Client: My starting design is a 71-residue minibinder against a gamma-glutamylcyclotransferase AIG2-like domain-containing protein from Gammaproteobacteria.

The target sequence, possibly a single domain, is: MTQSRPRHYFAYGSNLHPLRLGRRTPSCRLLGVAELAGYHLRFHKRSDADGSAKCNILPTDELRHTVMGAVYQLDAQDRPVLDRIEGLGPGGYERRTAEVVLAGQRTPVFFYAALETHIDAWLTPFTWYRDLVWYGAAWHGFPASYVERIRRVAARADPDPARSAEQQALFQAMQVWRPEHGYV

The binder sequence is: SEEEAEKLAEFLKKEMKKLIEESKKTGKIDEKAYEKYKELFFEYKQTGGTDPELFALAKELDKLYKKLKAQ

Predicted structure:
């Protein structure tokens, strides 16, 4: 089964909030929120660029484990763009597919999962990265206990002040951002 | 809970110190123990644990493991 079949992107990490994803793939349209059963949200995907942990969705054998996400529709031309941005392959992610229930309908989605070579349990996310995931989850109205679990994840200060300032500006922009018709 | 995280931190600090000392003495590392403590430390972080001594020990253990495996 080809990974290009589903057009619906399941975002669970730093792309949860529409502002960040929209700047990268302007065609994205938010369709709603969904759960993916049989997975855990984990901050253990190695970034080769900065040595920090990024989000991963790790399969488990227990359907009671769930990851919450936002489902976006993308134009066909933007899917390869998103693959490149996520660093598919060399950047340590691979594309996976699953079904979620979206507005009562079984809906095929794709998402990015870390390659085993890029899982490193010793790493810690930067505070700004965890906060992007935390705020995205809160913005979508995920259950309070789920949002709190993300907020609690141990994080460390990013030693690069320019990168920290850029991500803080993005975080601040998210807090005042409002959807416009046709964008979400 | 906060109490459970503190108990896990005290356990891991004790066990990582022992593993580090034993590994330095023998030049070998118990791989099963290493993987167990790595996974427990990961869960500790996922629940919000921030004990600075534990983070320092974890860094030391990871560096030691990589050094011994490179030989």
């Amino acid at each position: 089964m080809t990974q290009s079949r589903p057009r619906h992107y399941f975002a669970y990490g730093s792309n949860l909030h529409p502002l960040r994803l929209g700047r990268r793939t302007p065609s994205c349209r938010l369709l709603g929120v969904a759960e993916l059963a049989g997975y855990h949200l984990r901050f253990h995907k190695r970034s080769d660029a900065d040595g920090s942990a990024k989000c991963n969705i790790l399969p488990t054998d227990e359907l009671r484990h769930t990851v919450m996400g936002a489902v976006y529709q993308l134009d066909a031309q933007d899917r390869p763009v998103l693959d490149r941005i996520e660093g598919l392959g060399p950047g340590g992610y691979e594309r996976r597919t699953a079904e979620v229930v979206l507005a009562g309908q079984r809906t095929p989605v794709f998402f990015y999962a870390a390659l085993e070579t890029h899982i490193d349990a010793w790493l810690t996310p930067f505070t700004w990265y965890r906060d992007l995931v935390w705020y995205g989850a809160a913005w979508h109205g995920f259950p309070a206990s789920y949002v709190e679990r993300i907020r609690r994840v141990a994080a460390r200060a990013d030693p690069d002040p320019a990168r920290s300032a850029e991500q803080q500006a993005l975080f601040q922009a998210m807090q005042v951002w409002r959807p416009e018709h046709g964008y979400v | 809970s906060e109490e459970e995280a503190e108990k896990l931190a005290e356990f891991l600090k004790k066990e990582m110190k022992k593993l580090i000392e034993e590994s330095k003495k023998t030049g070998k590392i118990d791989e099963k123990a290493y993987e167990k403590y790595k996974e427990l430390f990961f869960e500790y972080k996922q629940t919000g644990g921030t004990d600075p001594e534990l983070f320092a020990l974890a860094k030391e253990l990871d560096k030691l493991y990589k050094k011994l495996k490179a030989q």

How does it sit?

Consultant: All structures and changes in binding discussed here are predictions, not measurements. The binder's three helices surround the target's loop residue Trp122, using Met16 from the first, Tyr34, Lys38 and Phe41 from the second, and Ala58, Leu61 and Asp62 from the third. The second helix also reaches the target strand carrying Arg42, Phe43 and His44. This design is our first incumbent, the one each candidate must beat.

Client: Binder Gln46, in the second helix, hydrogen-bonds to the backbone of target Phe43. What does Gln46→Trp do?

Consultant: The modelled interaction gets much weaker. Tryptophan lies against the target's Phe43, Arg149 and Val153, but the hydrogen bond is gone. A bulky ring seems a poor replacement for a slim polar side chain here.

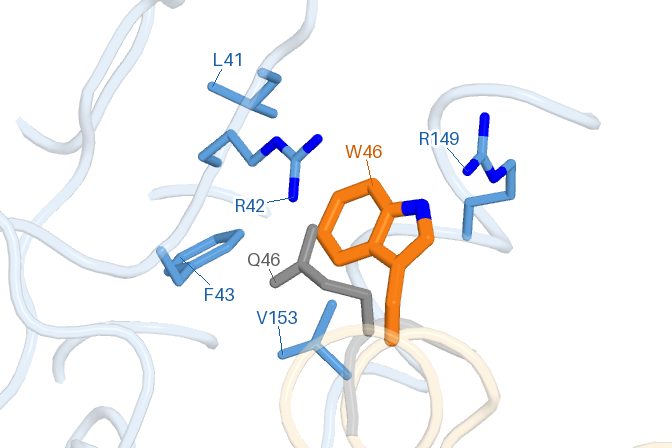
Gln46→Trp near target Phe43, Arg149 and Val153, with the old side chain gray, the new one orange and target residues blue. These views use one predicted model apiece and draw its polar contacts as dashes; the text goes by what most predictions agree on, which may be fewer bonds.

Client: Binder Ala58 touches target Trp122. How about Ala58→Val?

Consultant: It is inferior by the score. Valine keeps that contact, and binder Gly48 gains a backbone hydrogen bond to target Arg152. The contacts don't explain the decline, though a branched side chain may crowd the tryptophan or suit the helix less well.

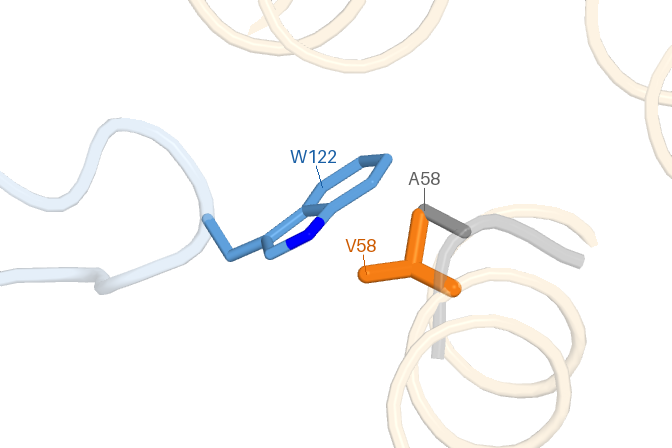
Ala58→Val beside target Trp122.

Client: And Phe42→Pro? That binder ring rests on the target's Arg42, His44 and Ala121.

Consultant: This is predicted to impair binding severely, and no reliable binding arrangement emerges. Proline removes the aromatic surface and cannot donate a backbone hydrogen bond, so it probably disturbs the second helix too.

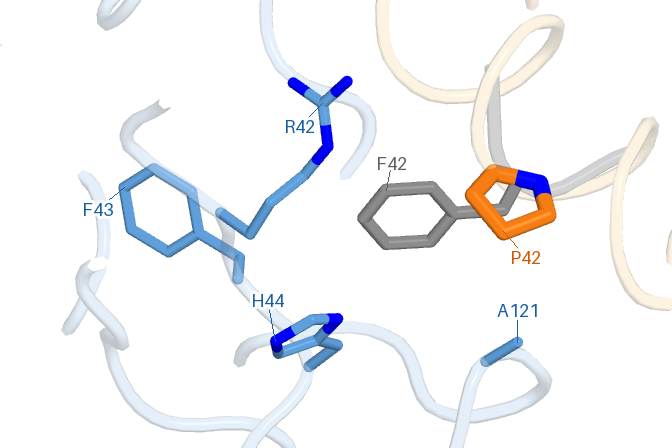
Phe42→Pro with target Arg42, Phe43, His44 and Ala121.

Client: What about Ala58→Phe, at the binder's alanine next to target Trp122?

Consultant: That is predicted to be deleterious. The ring touches target Ala121 and Trp122, and the binder shifts. It gains contacts with the target's Thr124, Arg149 and Arg152, but its Met16 and Tyr34 let go of Trp122. The added bulk likely displaces the tryptophan from its pocket.

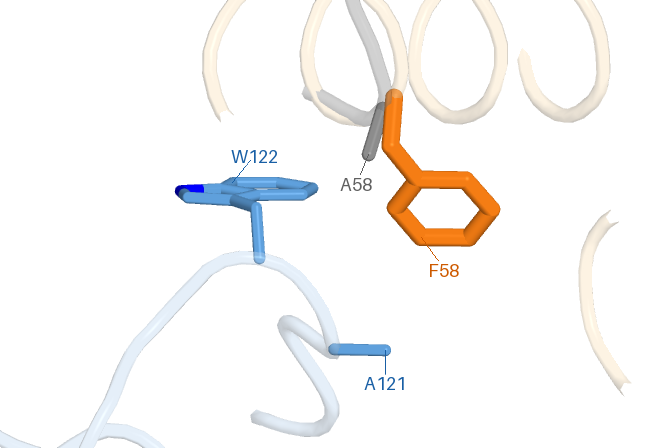
Ala58→Phe by target Ala121 and Trp122, with the old binder superimposed on the new pose.

Client: Binder Tyr34 both packs against target Trp122 and hydrogen-bonds to it. Suppose we make Tyr34→Phe?

Consultant: The modelled interaction gets weaker. The ring still meets Trp122, but the hydrogen bond goes with the hydroxyl, and binder Leu61 loses its contact too. The hydroxyl probably helps position the tryptophan.

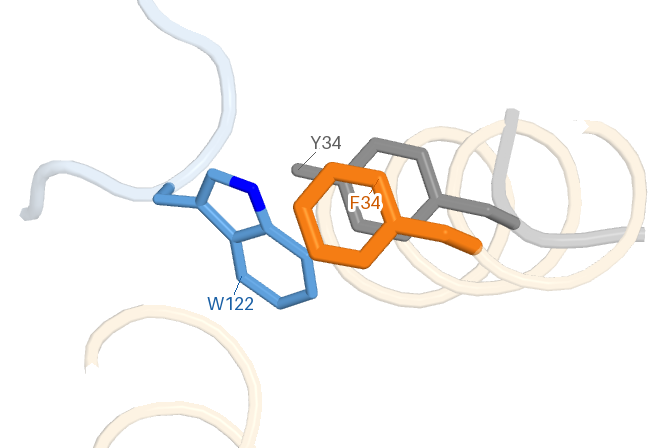
Tyr34→Phe beside target Trp122.

Client: How does Gln46→Met fare, replacing the binder amide that bonds to target Phe43's backbone?

Consultant: It is far inferior by the score, and the model cannot place the binder with confidence. Methionine is similar in size to glutamine, which suggests that polarity matters here as well as bulk.

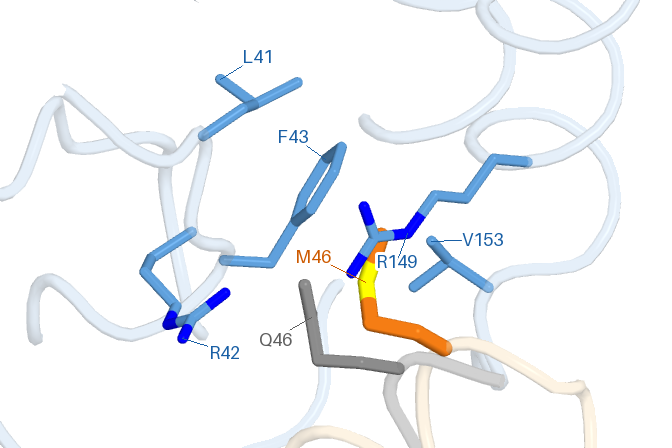
Gln46→Met near target Leu41, Arg42, Phe43, Arg149 and Val153.

Client: What if Ala58→Met puts a flexible binder side chain where alanine meets target Trp122?

Consultant: It is predicted to impair binding. Methionine reaches target Ala121 and Trp122, and new contacts form elsewhere, including binder Phe55 against Trp122. But as with phenylalanine, the binder's Met16 and Tyr34 lose the tryptophan. All three larger residues fall short of alanine, so space here looks limited.

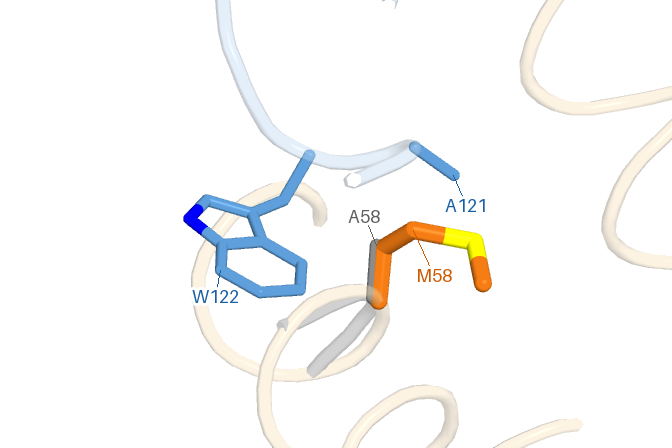
Ala58→Met by target Ala121 and Trp122, with the old binder superimposed on the new pose.

Client: Binder Leu61 also lies against target Trp122. What happens with Leu61→Ile?

Consultant: The substitution is predicted to be neutral. Isoleucine keeps the contact, so this side of the pocket apparently accepts either shape of an equally large hydrophobic group.

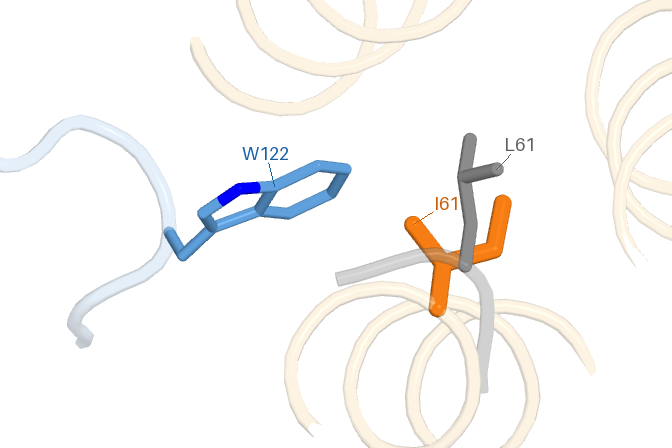
Leu61→Ile beside target Trp122.

Client: And Tyr34→Met, at the binder tyrosine that packs and hydrogen-bonds with target Trp122?

Consultant: The modelled interaction gets far weaker. Methionine touches Trp122 without the hydrogen bond. Binder Phe42 loses target His44 and Ala121, binder Glu43 loses its salt bridge to target Arg42, and binder Asp62 nears the like-charged target Asp120. New contacts with target Thr124 and Arg152 don't compensate. Since phenylalanine costs less, both ring and hydroxyl probably count.

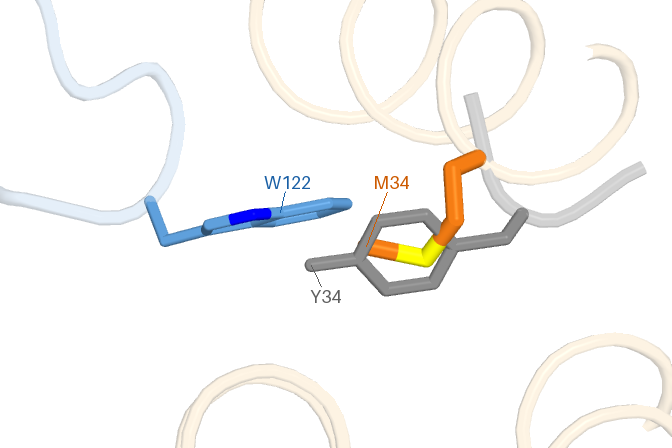
Tyr34→Met beside target Trp122.

Client: Binder Lys45 hydrogen-bonds to the backbone of target Ala121, Trp122 and Leu123. It also packs on target Ala154 and bonds to it backbone to backbone. What about Lys45→Arg?

Consultant: That is predicted to be strongly deleterious. Arginine keeps most of these contacts and adds a hydrogen bond to target Thr124, but loses the one to Trp122's backbone. The binder's Met16 and Leu61 also leave Trp122. Lysine's compact charged tip probably fits among the loop's carbonyls better than arginine's broad, flat group.

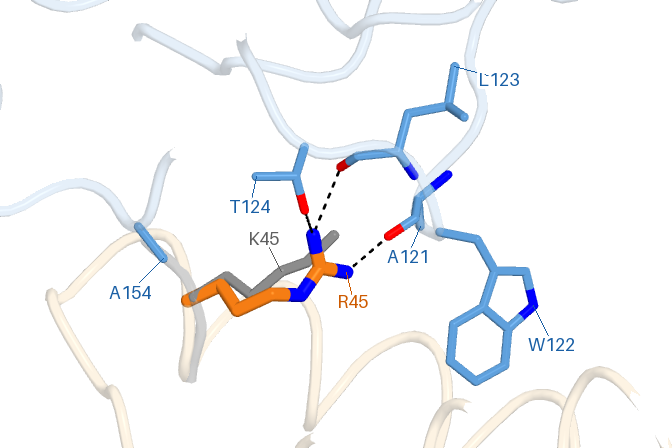
Lys45→Arg with target Ala121, Trp122, Leu123, Thr124 and Ala154.

Client: Binder Thr47, at the end of the second helix, only grazes target Arg152. What does Thr47→Glu do?

Consultant: It is predicted to improve binding, and this candidate becomes the incumbent. Glutamate forms salt bridges with target Arg149 and Arg152, and a backbone hydrogen bond to Arg152. Its reach and negative charge likely suit this positive patch on the target's helix.

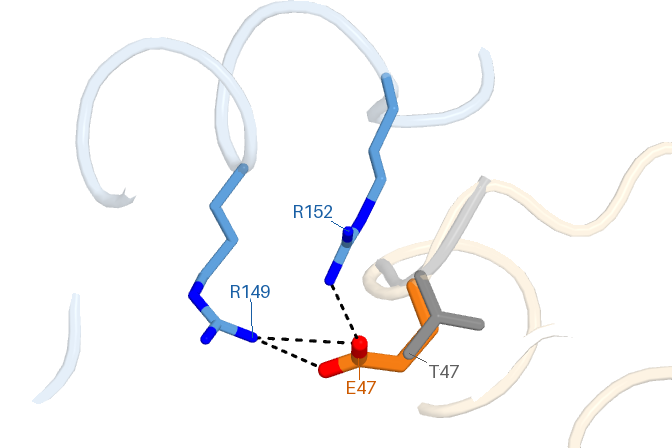
Thr47→Glu with target Arg149 and Arg152.

Client: With Glu47 in place, what of Asp62→Asn? The binder's aspartate touches target Trp122 and hydrogen-bonds to it.

Consultant: By the score it is about level, so the incumbent stays. Asparagine preserves both interactions, although binder Glu47 loses its salt bridge to target Arg152. The charge at position 62 seems dispensable when the hydrogen bond survives.

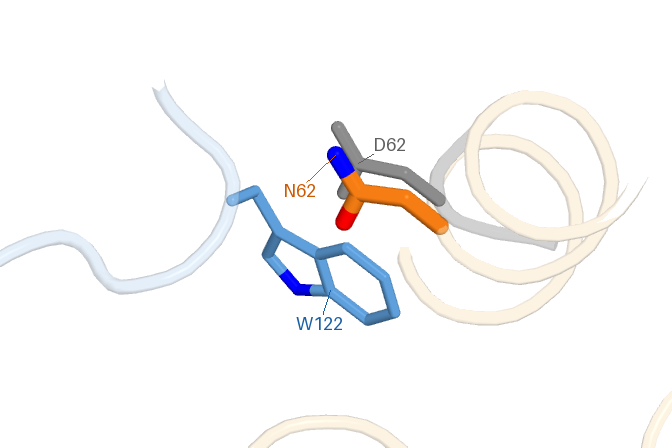
Asp62→Asn beside target Trp122.

Client: Binder Gly48, in the loop after the second helix, just brushes target Arg152 and Ala154. How about Gly48→Asp?

Consultant: This is predicted to impair binding sharply. Aspartate rests against Arg152 and makes a backbone hydrogen bond with it. However, binder Gln46 loses the incumbent's bonds to the backbone of target Leu41 and Phe43, and binder Asp62 loses its bond to target Trp122. The loop may need glycine's flexibility or small size.

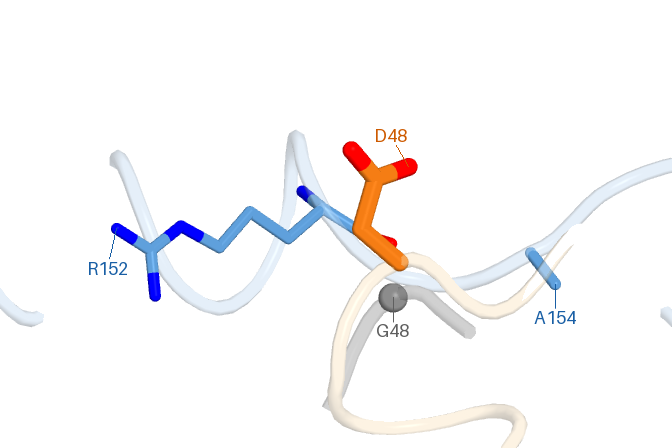
Gly48→Asp near target Arg152 and Ala154.

Client: And the uncharged Gly48→Gln, at that same lightly touching position?

Consultant: It is also far inferior by the score. Glutamine lies against target Arg152, and the binder's Gln46 and Asp62 lose the same hydrogen bonds. That points to the loss of glycine, more than to charge, as the problem.

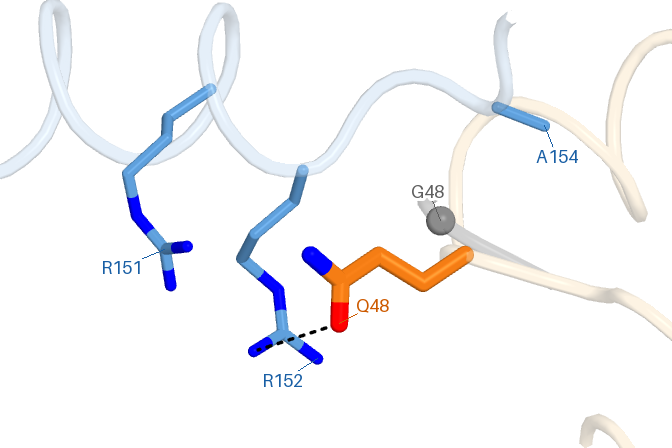
Gly48→Gln near target Arg151, Arg152 and Ala154.

Client: In the incumbent, binder Gln46 bonds to the backbone of target Leu41 and Phe43 and touches target Arg42. What about Gln46→Ile?

Consultant: The substitution is predicted to be highly deleterious, with no trustworthy pose. Tryptophan, methionine and isoleucine differ in shape but are all hydrophobic, so this spot beside exposed target backbone seems to prefer a polar residue.

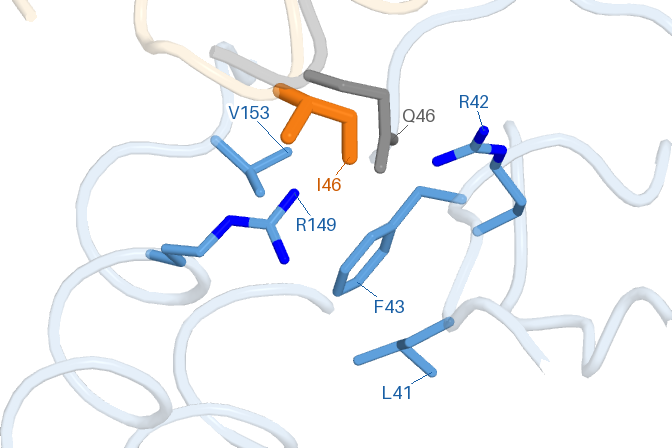
Gln46→Ile near target Leu41, Arg42, Phe43, Arg149 and Val153.

Client: Binder Phe42 now rests on the target's Arg42, Phe43, His44 and Ala121. What does Phe42→Tyr do?

Consultant: The modelled interaction gets stronger, making this the new incumbent. Tyrosine keeps that packing, except against His44, and hydrogen-bonds to target Arg42 and the backbone of Phe43. Binder Glu39 replaces Glu43 as Arg42's salt-bridge partner, while binder Gln46 gives up its strand hydrogen bonds and touches target Val153. The hydroxyl probably satisfies the strand's polar groups while the ring keeps packing.

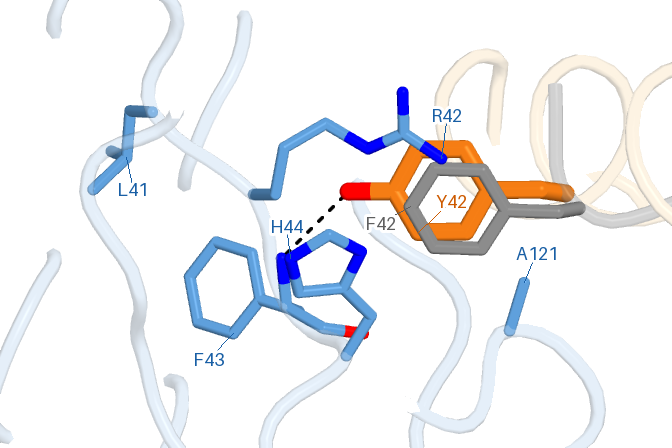
Phe42→Tyr with target Leu41, Arg42, Phe43, His44 and Ala121.

Client: And Glu39→Met, at the binder glutamate now paired with target Arg42?

Consultant: It is predicted to be neutral, so Glu39 stays. Methionine only skims target Ala121, but binder Glu43 resumes its salt bridge with Arg42. The glutamates appear able to stand in for each other.

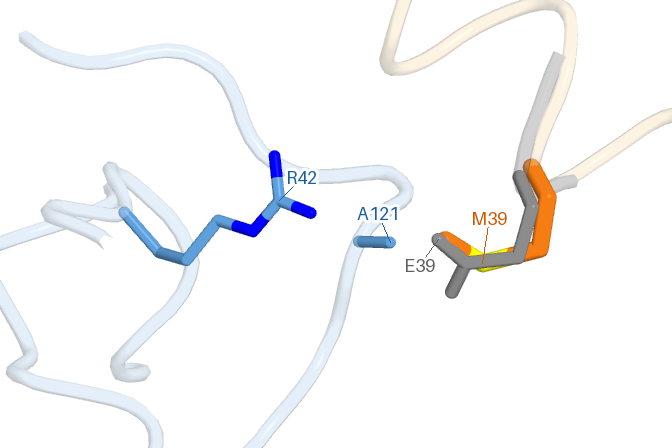
Glu39→Met near target Arg42 and Ala121.

Client: Which design comes out best overall?

Consultant: The one carrying Phe42→Tyr + Thr47→Glu. It is far superior to the start by the score, and its interface is predicted with confidence.

Its sequence is: SEEEAEKLAEFLKKEMKKLIEESKKTGKIDEKAYEKYKELFYEYKQEGGTDPELFALAKELDKLYKKLKAQ

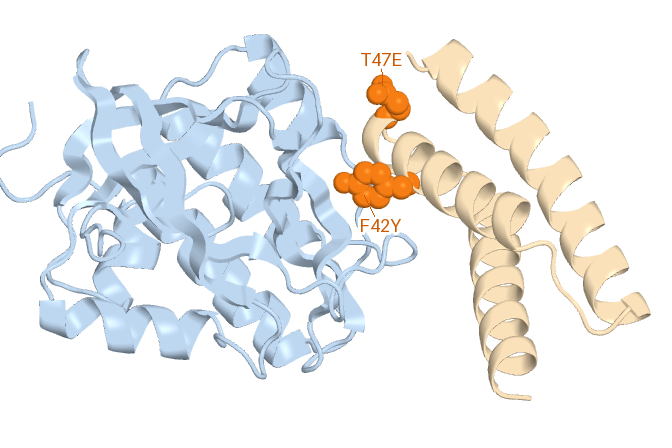
The final complex, target pale blue and binder pale orange, with the side chains changed by Phe42→Tyr + Thr47→Glu as orange spheres.

Client: So what does this target want from a binder?

Consultant: The predictions favor a snug pocket for target Trp122, lined by the binder's Met16, Lys38 and Phe41, with tyrosine at 34, a small alanine at 58, leucine or isoleucine at 61, and a hydrogen-bonding aspartate or asparagine at 62. They favor lysine at binder position 45 for the target loop's backbone, and tyrosine at 42 for the strand. Glutamates suit the target's arginines: binder Glu47 for Arg152, and Glu39 or Glu43 for Arg42. Glutamine is preferred at 46, although its strand hydrogen bonds are absent from the final model, and glycine at 48.

The predictions argue against bulk at 58, removing the hydroxyl or ring at 34, proline at 42, arginine at 45, hydrophobic residues at 46 and added side chains at 48. New contacts seem of little use when they loosen the hold on target Trp122.